# Fitting a helical minibinder to a PRD domain

How do you cover a protein surface where oily side chains lie among histidines and charged groups? Burying carbon is generally rewarding, but a polar group that loses its water needs a new partner. That is the problem posed by our target, a PRD domain-containing protein from Eubacteriales.

The target sequence: MELTLRLDILRDAGQLSKENYNKIIQVINYFEEKRGVKLLEDNASMFITHLCSALGRIEENNLVNKLDDVVAQSLKENENYDEALKVAKDLEAVLGEIPDSELDFIVMHVCTLI

Our starting binder, 72 residues with two helices facing the site: MRAAEYRRRKRELLALFRHLVFLFQAYASALASASSEEEEELAWRAYRRADRRMRRVIKEYEEIEEEEAEEQ

All structures and outcomes here come from a predictive model, so real binding may differ. Each round makes one or more swaps in the template, meaning the best design so far. Swaps always refer to binder residues.

## The central patch around target M46

We begin with F24Y. The phenylalanine, on the binder's first helix, rests against target H50, F105 and H109. The calculation favors the swap, and it enters the template. The tyrosine meets target M46 and T49 and hydrogen-bonds to the M46 backbone, which may explain the gain, though contacts also shift elsewhere.

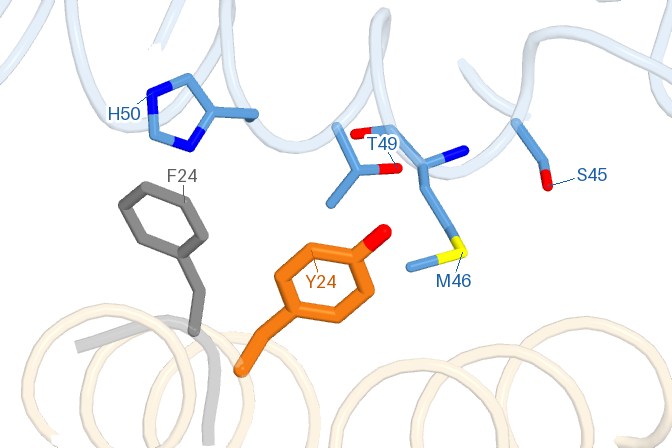
F24Y near target M46, T49 and H50, with the old binder laid onto the new pose: old side chain gray, new orange, target blue. Only one of the repeated predictions is pictured each time, with dashes for its possible hydrogen bonds; the text follows the consensus of the predictions, so the two can differ.

Next come S36I and D51Y. Loop residue S36 grazes target V70, while D51, on the second helix, forms a salt bridge with target R6, hydrogen-bonds to S45 and touches M46. The pair is strongly disfavored, and the model cannot place the binder reliably. Replacing a small, well-paired acid with a bulky ring is a plausible cause, but neither swap is isolated.

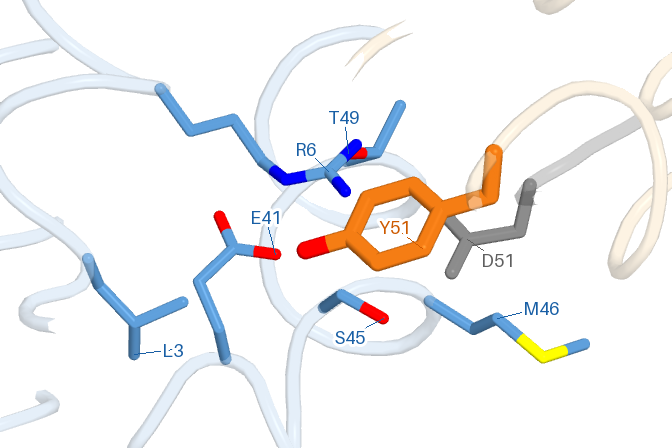
D51Y laid onto the earlier design's pose, near target R6, S45 and M46.

## The target's first helix and nearby E41

F17I changes a first-helix ring that lies against target I9 and L10. This is favored, and we carry it forward. Isoleucine keeps target I9 and trades L10 for A13, while binder Y61 gains a hydrogen bond to target D12. Perhaps the smaller side chain lets this template settle differently.

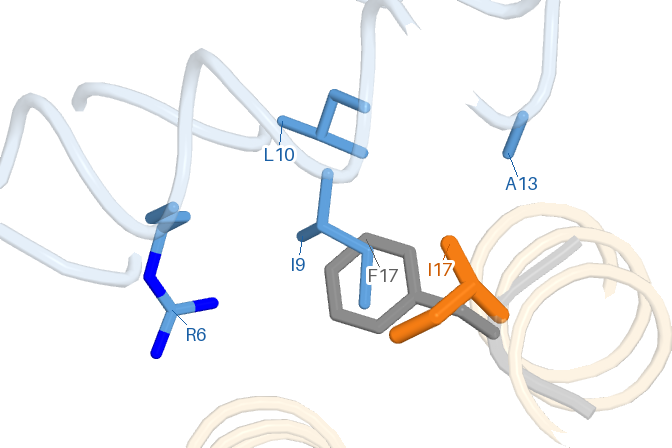
F17I beside target I9, L10 and A13.

On the second helix, I58L rearranges a side chain nestled among target M1, L5, R6 and I9. The calculation disfavors it. Leucine loses target L5, and binder M54 and R55 shed contacts too. The two side chains are isomers, so the position of the branch probably matters.

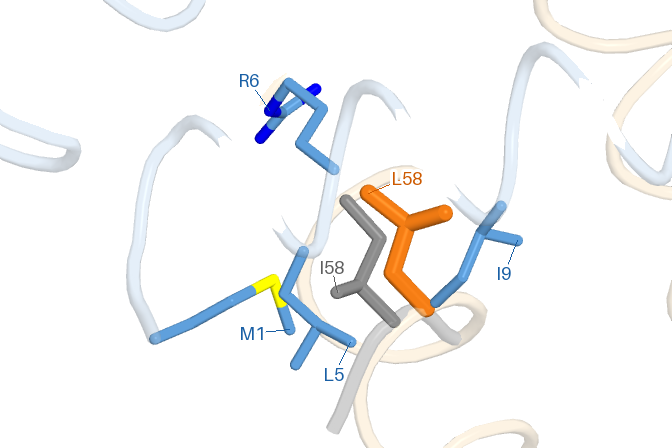
I58L among target M1, L5, R6 and I9.

Now take L31T, R48I and R55E together. L31 touches target M108, and R48 touches target M46. R55 lies by target M1 and R6, hydrogen-bonding to S45 and the E41 backbone and forming a salt bridge with E41. This set is heavily disfavored. I48 still reaches target M46, but T31 only skims M108, and E55 puts negative charge beside target E41. Repulsion likely contributes.

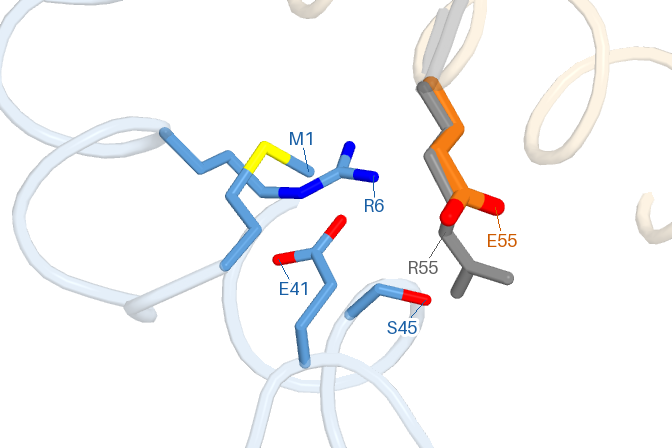
R55E with target M1, R6, E41 and S45.

What about R55N alone, replacing that same partner of target E41 and S45 with a neutral amide? It is disfavored. Asparagine makes only glancing contact, without the salt bridge or hydrogen bonds, suggesting that this position needs arginine's reach, its charge, or both.

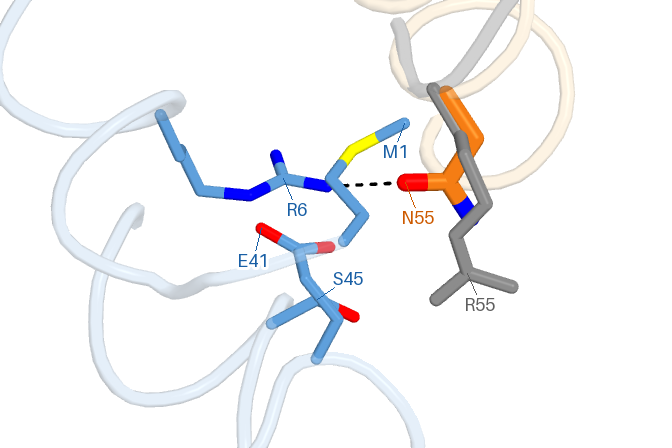
R55N with target M1, R6, E41 and S45.

## Around target H50 and H109

A34L and Y47M arrive together. Loop residue A34 brushes target D68, V70 and V71; Y47, on the second helix, contacts target M46 and hydrogen-bonds to H109. The calculation favors the pair, giving us a new template. L34 hardly engages, and M47 keeps only target M46. Binder Y24 now bonds to target H109, and binder Q25 to target H50, so removing the ring may let other groups serve the histidines.

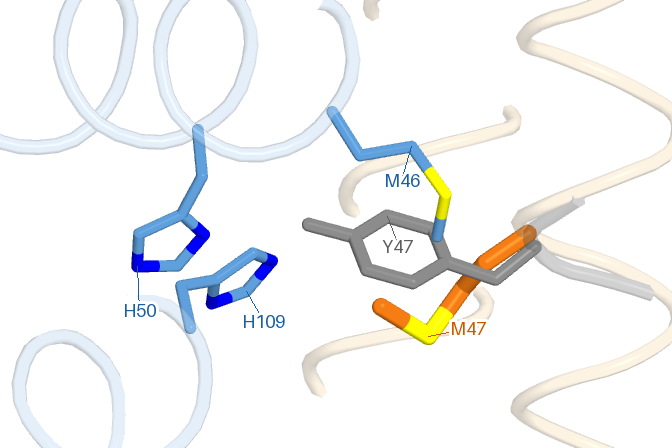
Y47M beside target M46, H50 and H109.

The next round combines A28E with the reversions Y24F and L34A. On the first helix, A28 just reaches target F105, while Y24 lies against target M46, T49 and H50 and bonds to H109. L34 grazes target D68. The combination is favored and becomes the template. F24 keeps the packing, A34 stays peripheral, and E28 rests against target F105 while hydrogen-bonding to both H50 and H109. Glutamate plausibly takes over the hydroxyl's polar role, though we cannot credit it alone.

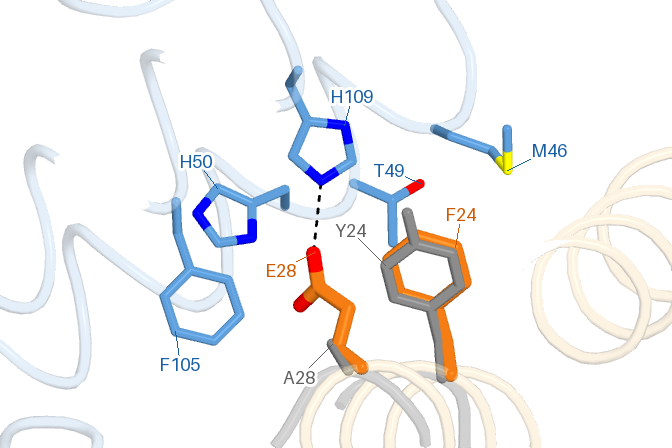
Y24F and A28E facing target M46, T49, H50, F105 and H109.

## The flanks at target S74 and I9

E40R reverses the charge of a second-helix residue that hydrogen-bonds to target S74. The calculation is essentially indifferent, so the template stays. Arginine gives up that bond and leans on target V71, apparently an even trade.

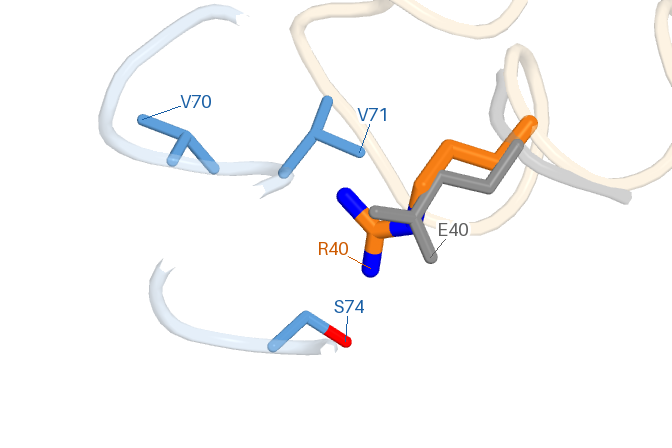
E40R near target V70, V71 and S74.

Now E40R is paired with I17F, where the template's glutamate bonds to target S74 and its isoleucine touches target I9. The result is neither favored nor disfavored, and we keep the template. R40 reaches target V71 and S74, and F17 adds target L10. Isoleucine's earlier advantage therefore seems to depend on its surroundings.

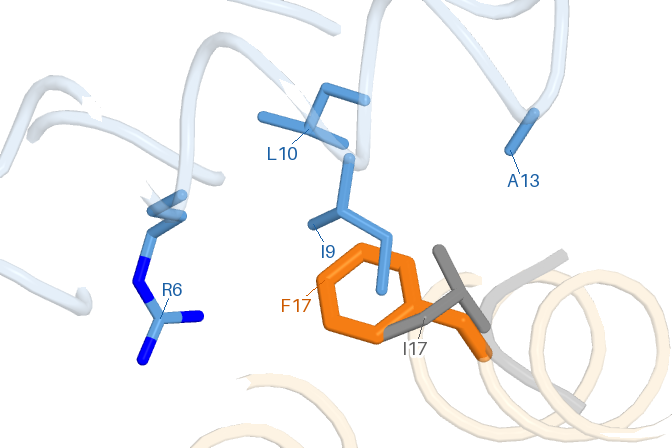
I17F beside target I9, L10 and A13.

## Between target M46 and H109

M47V shortens a side chain that now only brushes target M46 and H109. The calculation disfavors the swap. Valine keeps a faint touch on target M46, and farther away binder R18 loses its bond to the target A13 backbone. The local contacts explain little, though valine's weaker tendency to form helices could contribute.

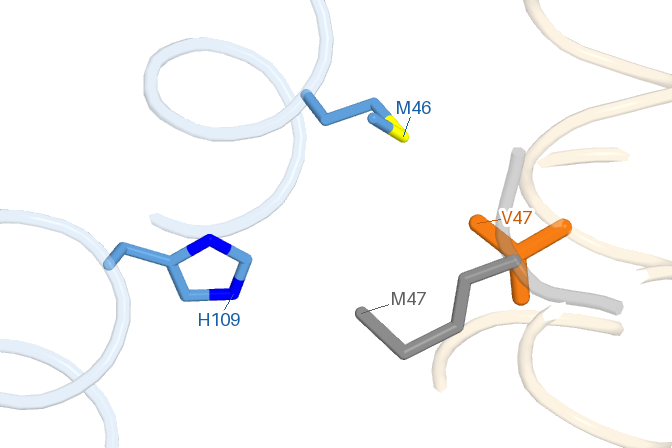
M47V near target M46 and H109.

M47Y returns the same lightly engaged methionine to the original ring. This, too, is disfavored. Tyrosine regains its bond to target H109, but binder F24 loses contact with target H50, and binder E28 with target F105. An added hydrogen bond may not pay for disturbing the neighbors.

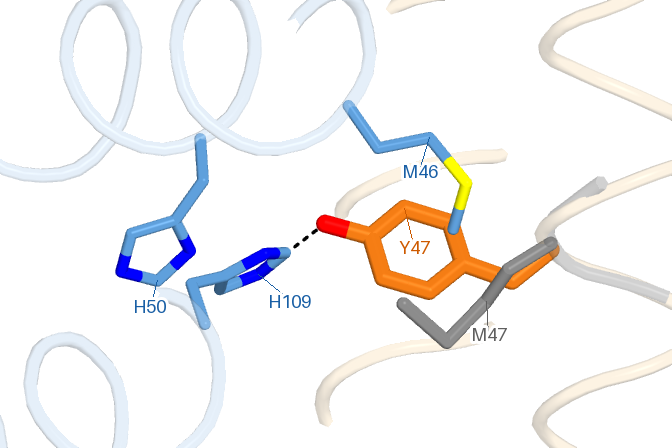
M47Y near target M46, H50 and H109.

## The edge along target I9 and D12

I58V trims the isoleucine that sits among target M1, L5, R6 and I9. The calculation has no real preference, and I58 stays. Valine loses target I9 but retains L5. Unlike leucine, it shares isoleucine's branch next to the backbone, which may be the shape this spot prefers.

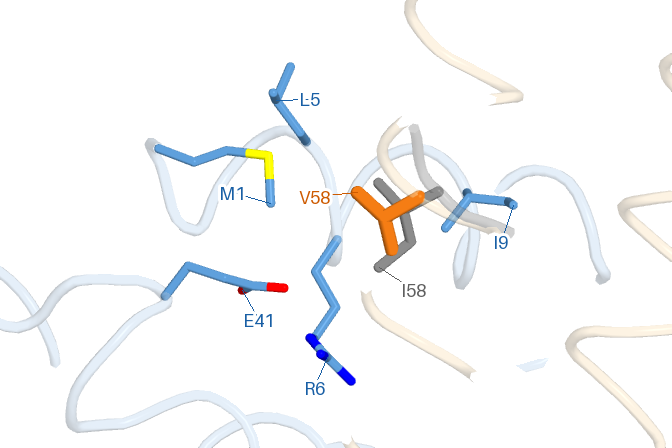
I58V among target M1, L5, R6 and I9.

Consider S33T, E40R and Y61R. S33 skims target D68, E40 bonds to target S74, and Y61, late in the second helix, touches target I9 and bonds to D12. The set comes out about level, leaving the template unchanged. T33 remains marginal, R40 meets target V71, and R61 keeps target I9 while forming a salt bridge with D12. Arginine seems able to supply a similar mix of carbon surface and polar tip.

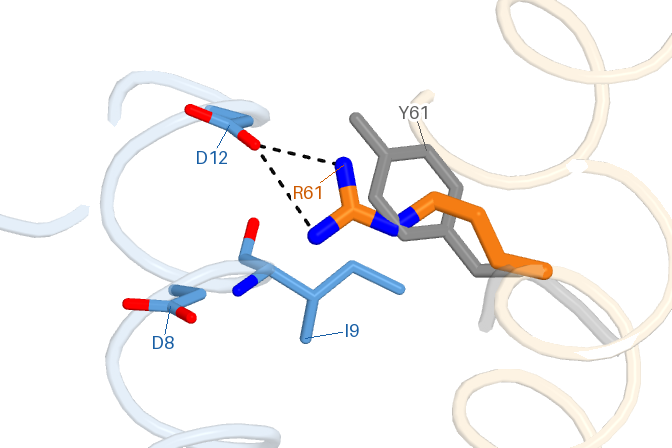
Y61R beside target D8, I9 and D12.

## Across the face, from target H50 to E41

Here we combine V21I, F24D and E40M. V21 lightly touches target L10, Q15 and S53; F24 covers target M46, T49 and H50; E40 bonds to target S74. The calculation disfavors the variant, and the binder shifts. I21 settles against target L10 and T49, M40 loses the bond to S74, and D24 bonds to target H50 but leaves M46 and T49. Losing the central ring is one likely cost.

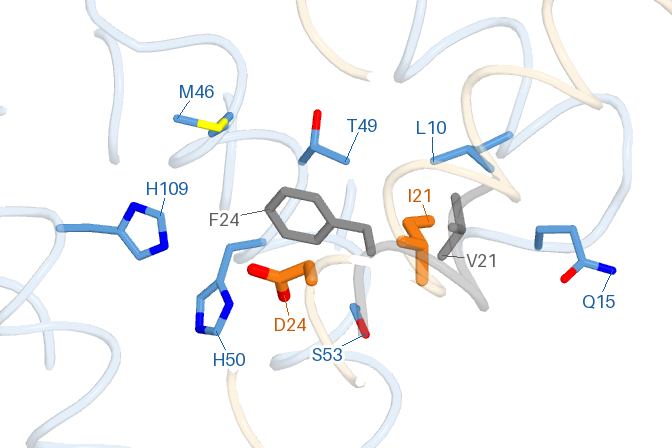
F24D and V21I with target L10, Q15, M46, T49 and H50.

Another round brings L31V, A32N and D51M. L31 contacts target M108. A32 tucks against target L67 and F105, with a backbone-to-backbone hydrogen bond to D68, and D51 pairs with target R6 and S45. These swaps are strongly disfavored, and no dependable pose emerges. Crowding at position 32 or loss of the acid could be responsible. Both variants lacking D51 end this way, but both carry other swaps.

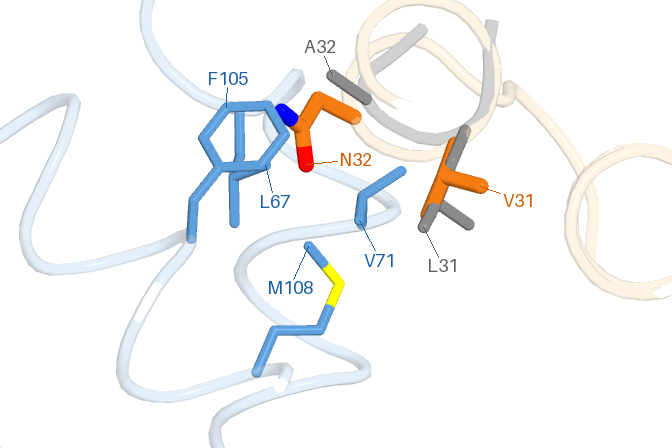
A32N and L31V laid onto the earlier design's pose, near target L67, V71, F105 and M108.

We turn to I17A, W44Y and R55D. I17 touches target I9; W44, on the second helix, spans target M46, M108 and H109; R55 bonds to target E41 and S45. By a wide margin, the calculation disfavors them. A17 scarcely reaches the target, Y44 retains only target M46, and D55 faces the like charge of target E41. Lost packing and repulsion probably add up.

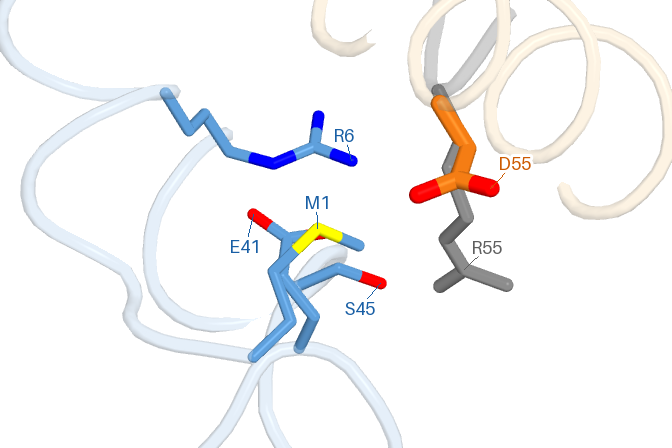
R55D with target M1, R6, E41 and S45.

## The whole interface

The best design overall is the template established by Y24F, A28E and L34A: MRAAEYRRRKRELLALIRHLVFLFQAYESALASASSEEEEELAWRAMRRADRRMRRVIKEYEEIEEEEAEEQ

It differs from the start by F17I, A28E and Y47M. The calculation strongly favors it over the starting binder and predicts its interface with confidence.

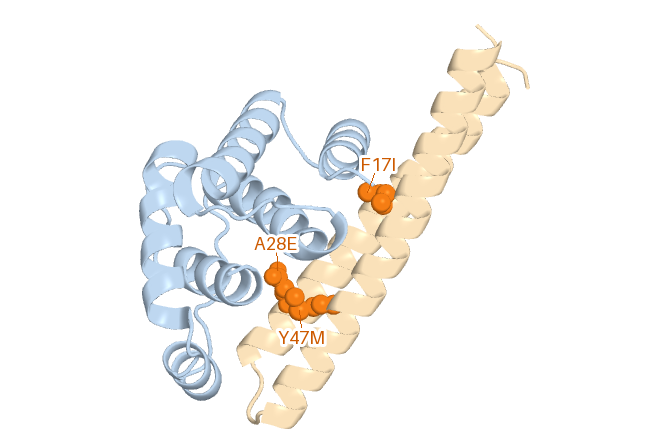
The final complex, with the target pale blue, the binder pale orange, and side chains that differ from the start as orange spheres.

So what does this target want? At the center, the predictions favor aromatic binder residues F24 and W44 over target M46, with E28 serving target H50 and H109. Beside them, flexible M47 is preferred to valine or tyrosine. At one end, binder L31 and small A32 meet target M108, L67 and F105. Along the target's first helix, the predictions favor hydrophobic residues at binder positions 14 and 17, and isoleucine or valine at 58.

The favored designs also match charges, setting binder D51 against target R6 and binder R55 against target E41, while positions 40 and 61 tolerate arginine. Single swaps argue against asparagine at 55 and leucine at 58. Combined swaps warn, less specifically, against an acid at 55 or 24, a smaller ring at 44, and giving up the acid at 51.